# Antibody Fv recognition of an EVE domain protein

The target, an EVE domain-containing protein from Alphaproteobacteria: MSSAPRAWAGASTSSKSWAQPDGSTYWDGVRNYQAANNMKKMKKGEKAFLYHSVTEKQIVGVMEVTREYYPDHTDASGRFGMVDVKPLAPVTRFVTLAQIKTESKLEDLALVRQSRLSVLPIAATHWKILCKMAGMKT

The starting Fv: VH: QVQLVQSGAEVKKPGASVKVSCKAFGYTFTSFLIHWVRQAPGQGLEWVGWIFASNGLTNYAQKFQGRVTMTRDTSISTAYMELSRLRSDDTAVYYCARPGLFSRYLDIWGQGTMVTVSS VL: DIQMTQSPSSVSASVGDRVTIACRASESISNNLNWYQQRPGKAPQLLIYAASNLQSGVPSRFSGSGSGTDFTLTINSLQPEDFATYYCQQGMSLRLTFGGGTKLEIK

Computed backbone of the complex, before any changes:
């Protein structure tokens, strides 16, 4: 009785904040309603690509969800939440948005179609392709 | 304060092995990679390989495959690089360096360990 | 592995000069190019990351530019402490590679 493991991608504007320090951190600052709803679906143990947006525009690593959705302490309104993640692995090779856009098997990927969406699900077939591009095992 | 402190200089004969240590301070050792980079006298920087402190996974430059072994001891936050079957052109300063978690720039460097290989 | 070609191998210049150092990658590395300064007898120090971002504490006379395969480090108005060796390094791959270095010497 199981479904295929869900996989995700999360965008961050700050490469240094994801580089810090104890192996687990909260993923804060989500203020988009669709992204928040996606985040609410994340389960402990699920994997997520980390995507550095804005200037870098590339997948840089894999994280694991360590705490499911809870209130975002940086949101004064109390309307949005966050999850905790830990780094699972760096990618062997960064995967740029430009590379993703040239791969026809990824044309339906939400990262390409909904570039402003900071948290999105990744289909199992897309996950495999992205892992191969990143020089990683699935 | 984040820093990497390496073992002292070594003088070795050709054919011997050397093991250099790199002790980490001020951060969660198991969360980061350690890269090893060497520099022969008057020469440029040459990447040797990396180890992921969490699980001990390694990757070596092809030039060093079969002669280098990178290990770590998480109980003392220390990474090691062992180079075997030394030859005179292995004479170099060996650095350990740490990137950020998902970055590839090396912002924390050890002080370097001089390894001299001479008969 | 990604090859990094750095030029020139050395530059002779005077205090106050403007110096430009070039670095070329064998394939596109996007903006994943870092620059290091190494003074004699010292470990390398990070100067610029992601092609153009100055590391904390680096003087504004240093700048980086480029993307894809061609990158440039520029030093405006050289100071005595800038006479050192400079290295580029790609981080597109976890298998890091460095340029051959550029030694900046007093004329």
């Amino acid at each position: 009785m199981s479904s295929a493991p869900r996989a995700w991608a999360g965008a961050s504007t700050s490469s240094k904040s994801w580089a810090q320090p104890d192996g687990s951190t909260y993923w804060d600052g989500v203020r988009n309603y669709q992204a928040a709803n996606n985040m609410k679906k994340m389960k402990k143990g699920e994997k997520a690509f980390l995507y550095h947006s804005v200037t870098e525009k590339q997948i840089v690593g894999v994280m694991e969800v360590t705490r499911e959705y809870y209130p975002d302490h940086t949101d004064a309104s109390g309307r949005f939440g966050m999850v905790d993640v830990k780094p699972l692995a760096p990618v062997t090779r960064f995967v740029t948005l430009a590379q993703i856009k040239t791969e026809s098997k990824l044309e339906d990927l939400a990262l390409v179609r909904q570039s402003r969406l900071s948290v999105l699900p990744i289909a199992a077939t897309h996950w495999k392709i992205l892992c191969k591009m990143a020089g990683m095992k699935t | 304060q984040v820093q990497l402190v390496q073992s002292g200089a070594e003088v070795k004969k050709p054919g011997a092995s050397v093991k250099v240590s790199c002790k980490a301070f001020g951060y969660t050792f198991t969360s980061f990679l350690i890269h090893w980079v060497r520099q022969a006298p008057g020469q440029g920087l040459e990447w040797v390989g990396w180890i992921f402190a969490s699980n001990g996974l390694t990757n070596y430059a092809q030039k060093f495959q079969g002669r280098v072994t990178m290990t770590r001891d998480t109980s003392i936050s220390t990474a090691y690089m062992e180079l075997s079957r030394l030859r005179s052109d292995d004479t170099a300063v060996y650095y350990c360096a740490r990137p950020g978690l998902f970055s590839r720039y090396l912002d924390i460097w050890g002080q370097g360990t001089m390894v001299t290989v001479s008969s | 592995d990604i090859q990094m070609t750095q030029s020139p191998s050395s530059v002779s210049a005077s205090v106050g000069d403007r110096v430009t150092i070039a670095c070329r990658a064998s394939e596109s590395i996007s903006n994943n190019l870092n620059w290091y300064q190494q003074r004699p007898g010292k470990a390398p120090q990070l100067l610029i990351y992601a092609a153009s971002n100055l590391q904390s504490g680096v003087p504004s006379r240093f700048s980086g530019s480029g993307s894809g395969t061609d990158f440039t480090l520029t030093i405006n108005s050289l100071q005595p402490e800038d006479f050192a060796t400079y290295y580029c390094q790609q981080g597109m791959s976890l298998r890091l590679t460095f340029g051959g270095g550029t030694k900046l010497e007093i004329k």

The site centers on target strands bearing Leu50, Val60, Gly61, Met63, Pro87 and Pro90, against which VH Phe102 rests. In the adjoining loop, target Thr92 and Phe94 make backbone hydrogen bonds with CDR-L3.

Binder residues are marked VH or VL, and unmarked residues belong to the target. Numbering is sequential along each chain. All structures and outcomes here are computed predictions, untested by experiment. The starting Fv is the first working design, and mutations are carried forward only if they improve the prediction.

## 1. VL N31S

VL Asn31, in CDR-L1, grazes Thr55, Glu56 and Gln58. N31S is expected to leave affinity intact. Serine makes no lasting contact, and VL Met92 loses its packing against Phe94, suggesting that neither the amide nor that packing contributes much.

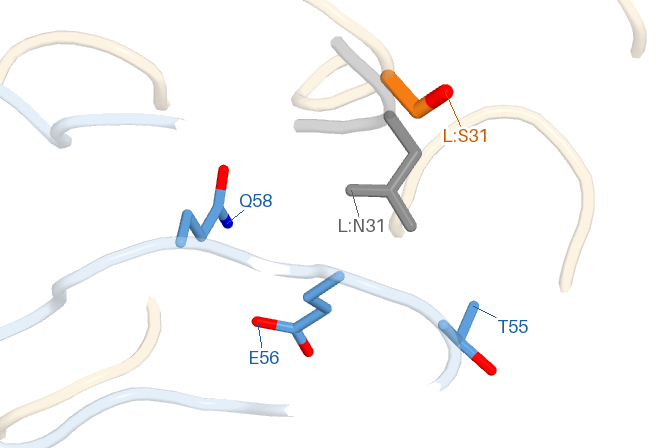
VL N31S beside Thr55, Glu56 and Gln58, with the old side chain gray, the new one orange and target residues blue. Dashes in these pictures mark polar contacts in a single prediction; the text goes by what most predictions agree on, which may be fewer bonds.

## 2. VH S31D

VH Ser31, in CDR-H1, brushes Gly23. Following S31D, the Fv is predicted to bind as strongly as before. Aspartate rests against Gly23 and Pro87 but forms no salt bridge, which may explain why closer contact earns nothing.

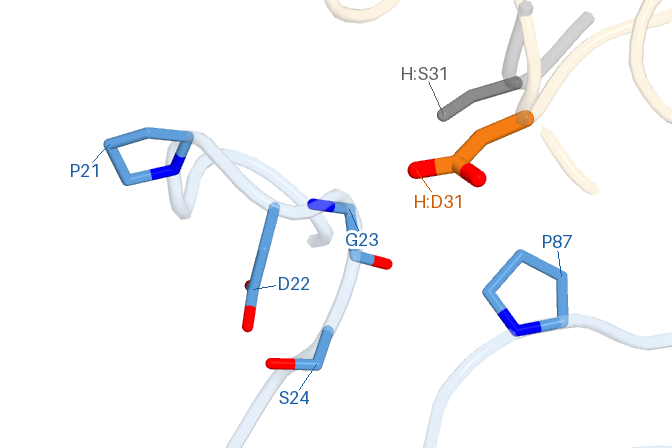
VH S31D near target Pro21, Asp22, Gly23, Ser24 and Pro87.

## 3. VH F102W

VH Phe102, in CDR-H3, covers the hydrophobic strand surface and reaches Trp18. Bearing F102W, the Fv binds with unchanged computed strength. Tryptophan keeps most of these partners but loses Trp18 and Pro90, while VL Met92 loses its Phe94 packing. The patch apparently accepts either aromatic ring.

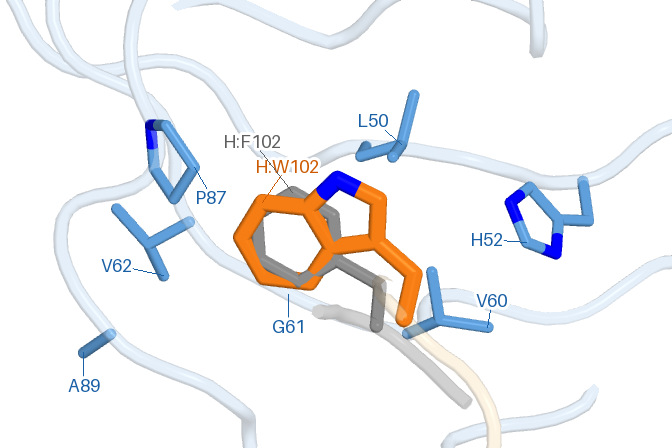
VH F102W among target Leu50, His52, Val60, Gly61, Val62, Pro87 and Ala89.

## 4. VH F32I with VL E27Y

Here F32I replaces a VH ring that skims Ala19, and E27Y replaces a VL carboxylate paired with Arg93. Predicted binding is unaffected. Neither new residue engages the target steadily, and VH Phe102 trades Trp18 for Ala89. The salt bridge seems dispensable, at least in this combination.

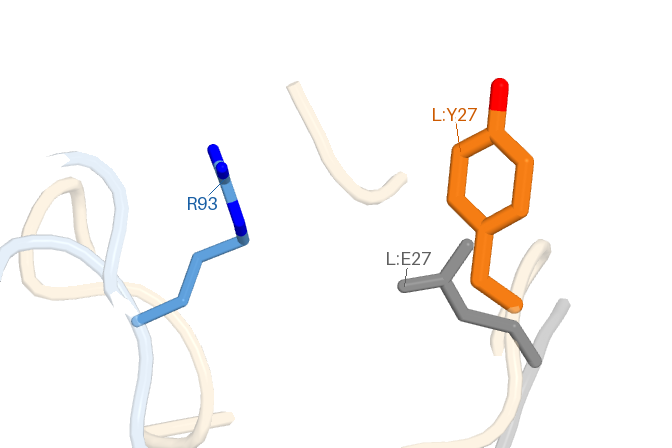
VL E27Y beside target Arg93.

## 5. VH F32Y with VH L33W

VH Phe32 lies just within reach of Ala19, and VH Leu33 leans on Pro90. If F32Y and L33W were made, modelled binding would probably be untouched. Tyrosine has no steady partner, while tryptophan retains Pro90. VH Trp50 gains Pro90, and VH Phe52 takes over Pro87 from VH Leu101, so the packing may simply be redistributed.

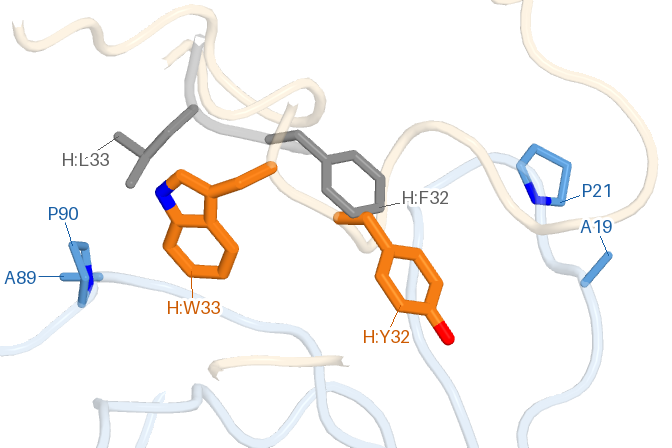
VH L33W and F32Y with target Ala19, Pro21, Ala89 and Pro90.

## 6. VL M92N

VL Met92, in CDR-L3, meets Phe94 through packing and a hydrogen bond between backbones. After M92N, predicted affinity holds. Asparagine keeps only a glancing contact with Phe94. Adjustments elsewhere may compensate: VH Ser31 and VH Phe52 reach Pro87, and VH Leu101 reaches Leu50, although VH Phe102 releases Trp18 and Leu50.

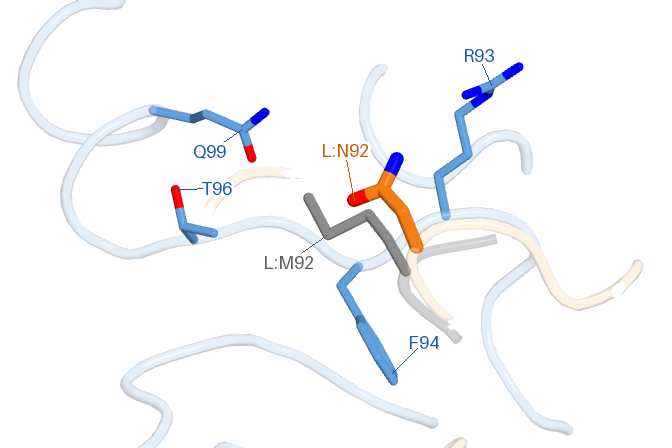
VL M92N near target Arg93, Phe94, Thr96 and Gln99.

## 7. VH G100N with VL N32Q

VH Gly100 has no steady target contact, whereas VL Asn32 hydrogen-bonds to Gln58 and lies against Phe94. Together, G100N and N32Q are expected to lower affinity. VL Gln32 retains Phe94 but loses the hydrogen bond, and VH Asn100 finds no partner. The longer amide may fit poorly, or replacing glycine may strain CDR-H3; the effects cannot be separated.

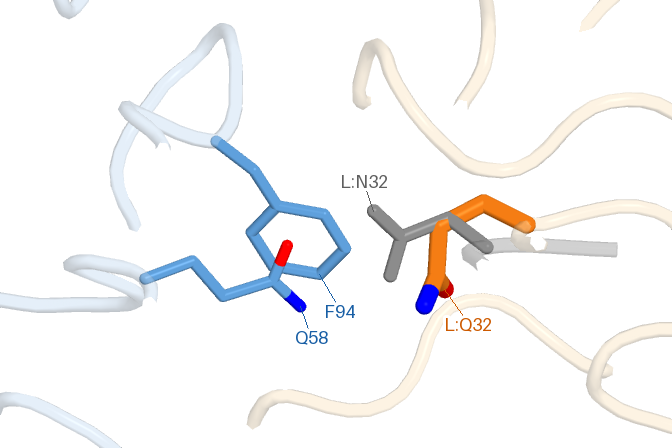
VL N32Q beside target Gln58 and Phe94.

## 8. VH T28N

VH Thr28, in CDR-H1, hydrogen-bonds to the Pro21 backbone. Following T28N, the Fv is expected to bind as well as before. Asparagine bonds to the backbones of both Gln20 and Pro21. VH Phe102 exchanges Trp18 for Ala89, and VL Met92 shifts its packing from Phe94 to Arg93. The added bond may only repay the cost of displacing water.

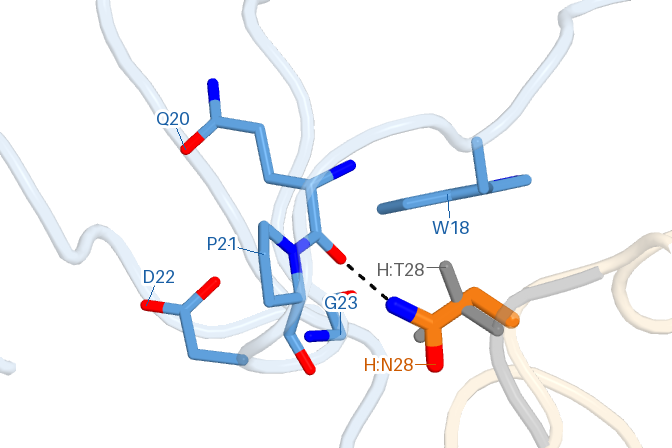
VH T28N near target Trp18, Gln20, Pro21, Asp22 and Gly23, with the old binder superimposed on the new pose.

## 9. VL M92Q

M92Q replaces the VL methionine lying against Phe94 with a polar side chain of similar length. Bearing it, the Fv is predicted to bind less strongly. The backbone bond survives, but the Phe94 packing goes, while VH Phe102 gains Ala89. The contacts do not explain the decline, since asparagine here gives up more without penalty.

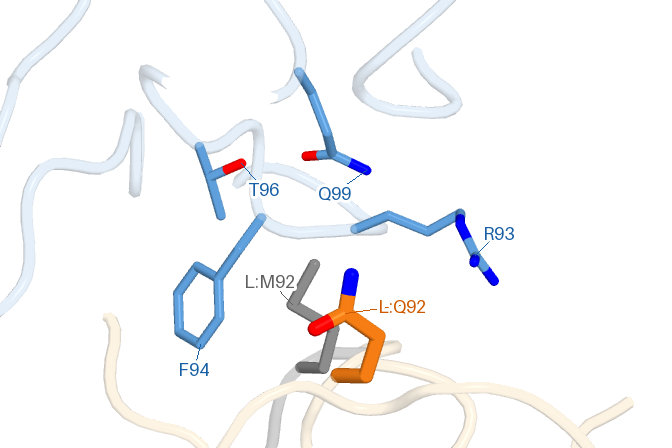
VL M92Q near target Arg93, Phe94, Thr96 and Gln99.

## 10. VL E27H with VL S30T

Here E27H and S30T are examined together. VL Glu27 pairs with Arg93, and VL Ser30 lightly contacts Glu56, Gln58 and Thr96. Predicted binding is greatly diminished.

Neither replacement holds a contact, and the pose shifts. CDR-L3 loses its backbone bonds to Thr92 and Phe94 along with the VL Met92 packing, while VH Phe102 gains Ala89. Because variant 4 tolerates losing the salt bridge, the broken backbone pairing is a likelier cause, though neither mutation can be blamed alone.

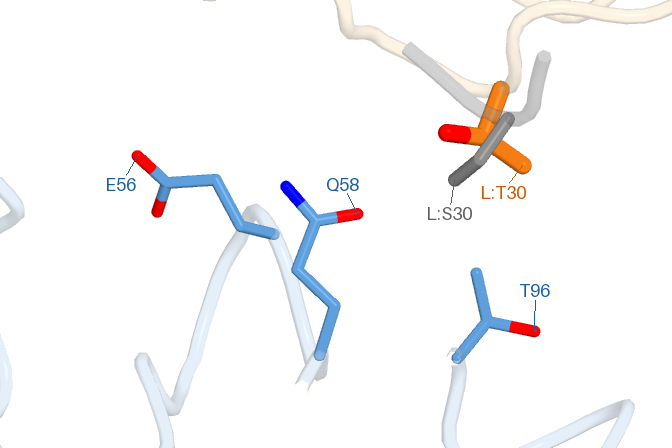
VL S30T beside target Glu56, Gln58 and Thr96.

## 11. VH R104N

The working design is still the starting Fv, whose VH Arg104, in CDR-H3, hydrogen-bonds to the Val91 backbone and touches Phe94. As a result of R104N, predicted affinity increases, and the mutation is carried forward.

Asparagine keeps Phe94 without the hydrogen bond. VH Trp50 gains Pro90, while VL Asn32 and VL Met92 lose their Phe94 packing. These contacts offer no clear explanation, but a small neutral residue may cost less to bury than arginine.

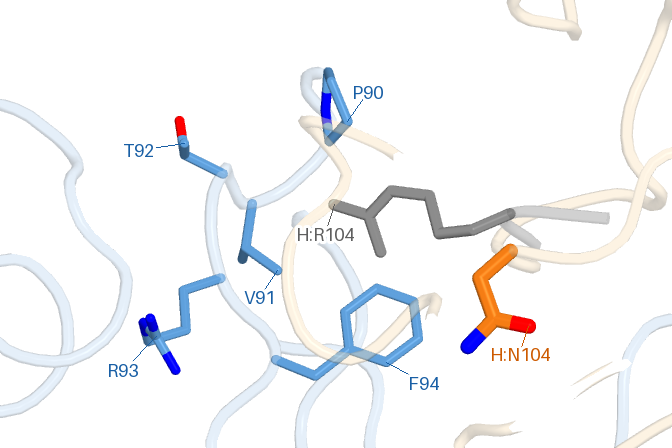
VH R104N alongside target Pro90, Val91, Thr92, Arg93 and Phe94.

## 12. VH L101F

In the new working design, VH Leu101 of CDR-H3 only grazes Pro87. If L101F were made, computed binding would probably be untouched. The ring settles against Trp18 and Pro87, and both VH Phe102 and VL Leu94 gain Pro90. The cost of accommodating its bulk may offset the added packing.

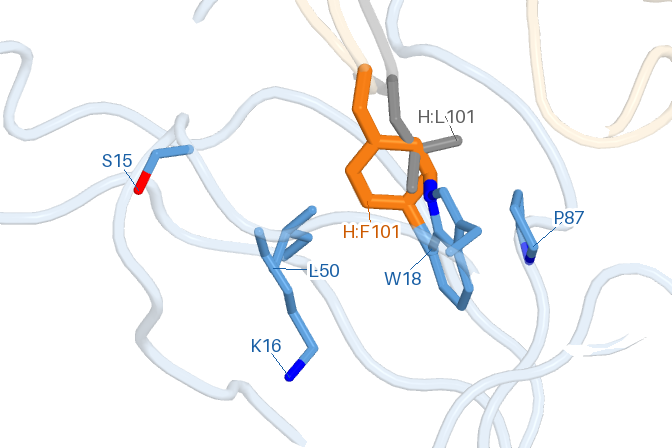
VH L101F among target Ser15, Lys16, Trp18, Leu50 and Pro87.

## 13. VL S93H

VL Ser93, in CDR-L3, makes marginal contact with Thr92 and Arg93. S93H is expected to leave affinity intact. Histidine lies against both and hydrogen-bonds to the Thr92 backbone. As in variant 8, the new bond may merely replace one to water.

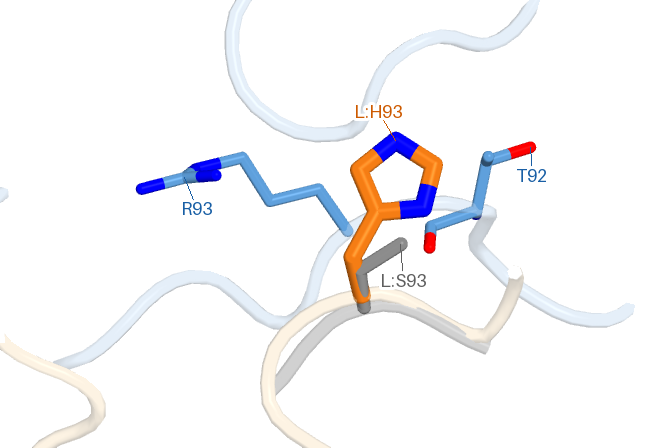
VL S93H beside target Thr92 and Arg93.

## 14. VH L101V

L101V shortens the VH leucine that grazes Pro87. Following this mutation, the Fv is predicted to bind more strongly, and valine joins the working design. It contacts Trp18 and Pro87, while VL Arg95 gains Thr92. Phenylalanine reaches the same partners without benefit, so the advantage may lie in valine's compact, β-branched shape, which could steady the loop.

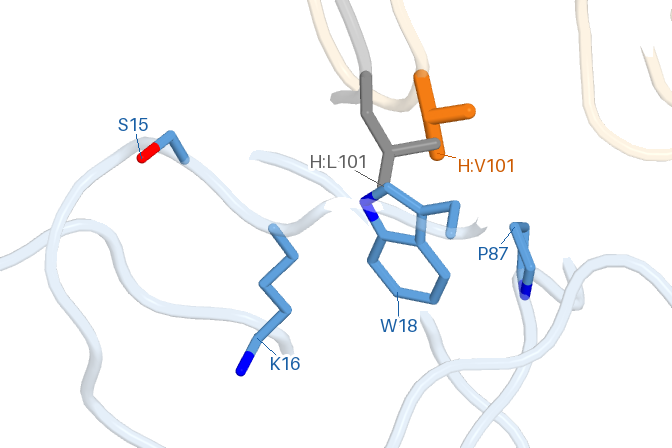
VH L101V among target Ser15, Lys16, Trp18 and Pro87.

## 15. VH P99A with VH S103R

In CDR-H3, VH Pro99 has no steady target contact and VH Ser103 skims Phe94. Bearing P99A and S103R, the Fv is predicted to bind more strongly, and both are retained.

Arginine forms a salt bridge with Glu56, lies against Ser14 and hydrogen-bonds to that residue's backbone, whereas alanine makes no lasting contact. VH Asn55 gains a bond to the Leu88 backbone, and VL Leu94 meets Pro90. Meanwhile VH Phe52 releases Pro90, VH Val101 releases Trp18, and VH Phe102 releases Val62. Charge pairing is a plausible contributor, but removing proline may also reshape the loop, and neither mutation is tested alone.

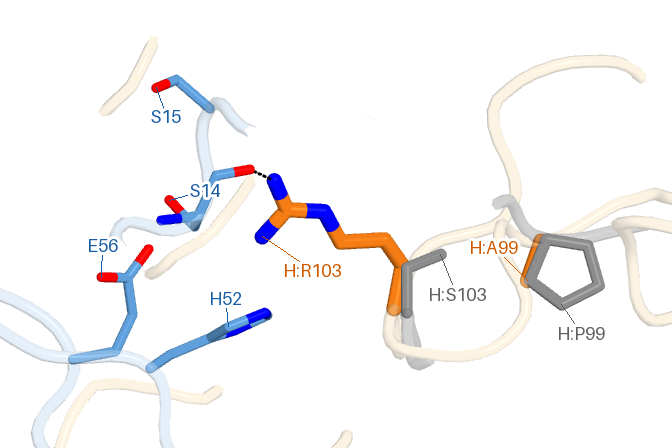
VH S103R and P99A with target Ser14, Ser15, His52 and Glu56.

## What the target asks of a binder

Variant 15 is the best design overall. It carries VH P99A, L101V, S103R and R104N, all in CDR-H3, and its predicted binding is far better than that of the starting Fv.

Its sequence: VH: QVQLVQSGAEVKKPGASVKVSCKAFGYTFTSFLIHWVRQAPGQGLEWVGWIFASNGLTNYAQKFQGRVTMTRDTSISTAYMELSRLRSDDTAVYYCARAGVFRNYLDIWGQGTMVTVSS VL: DIQMTQSPSSVSASVGDRVTIACRASESISNNLNWYQQRPGKAPQLLIYAASNLQSGVPSRFSGSGSGTDFTLTINSLQPEDFATYYCQQGMSLRLTFGGGTKLEIK

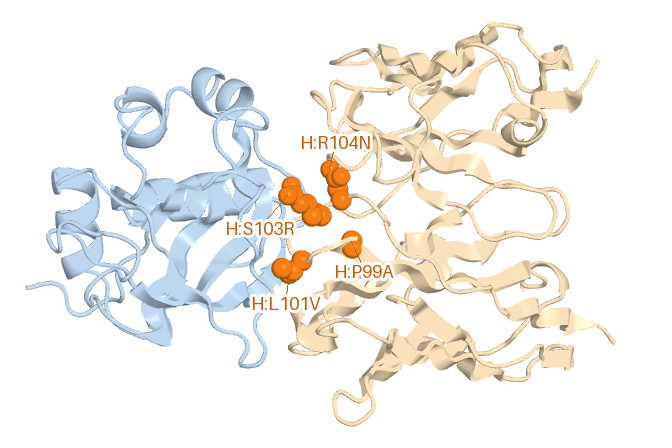
The final complex, with the target pale blue, the binder pale orange and side chains that differ from the start as orange spheres.

The predictions favor an aromatic residue at VH 102, either phenylalanine or tryptophan, over the hydrophobic patch around Leu50, Val60 and Met63. Beside it they favor compact valine at VH 101 against Pro87, neutral asparagine at VH 104 against Phe94, and arginine at VH 103 facing Glu56, accompanied by alanine at VH 99. In the confidently modelled final interface, nonpolar side chains at VH 33, 50, 52 and 57 cover the strand from Pro87 to Pro90.

In the light chain, the models favor preserving the backbone pairing of VL 92 and VL 94 with target Phe94 and Thr92, and keeping VL Asn32 beside Gln58. They argue against glutamine at VL 92, against VH G100N with VL N32Q, and most strongly against VL E27H with S30T. Extra bulk or peripheral hydrogen bonds alone bring no predicted gain.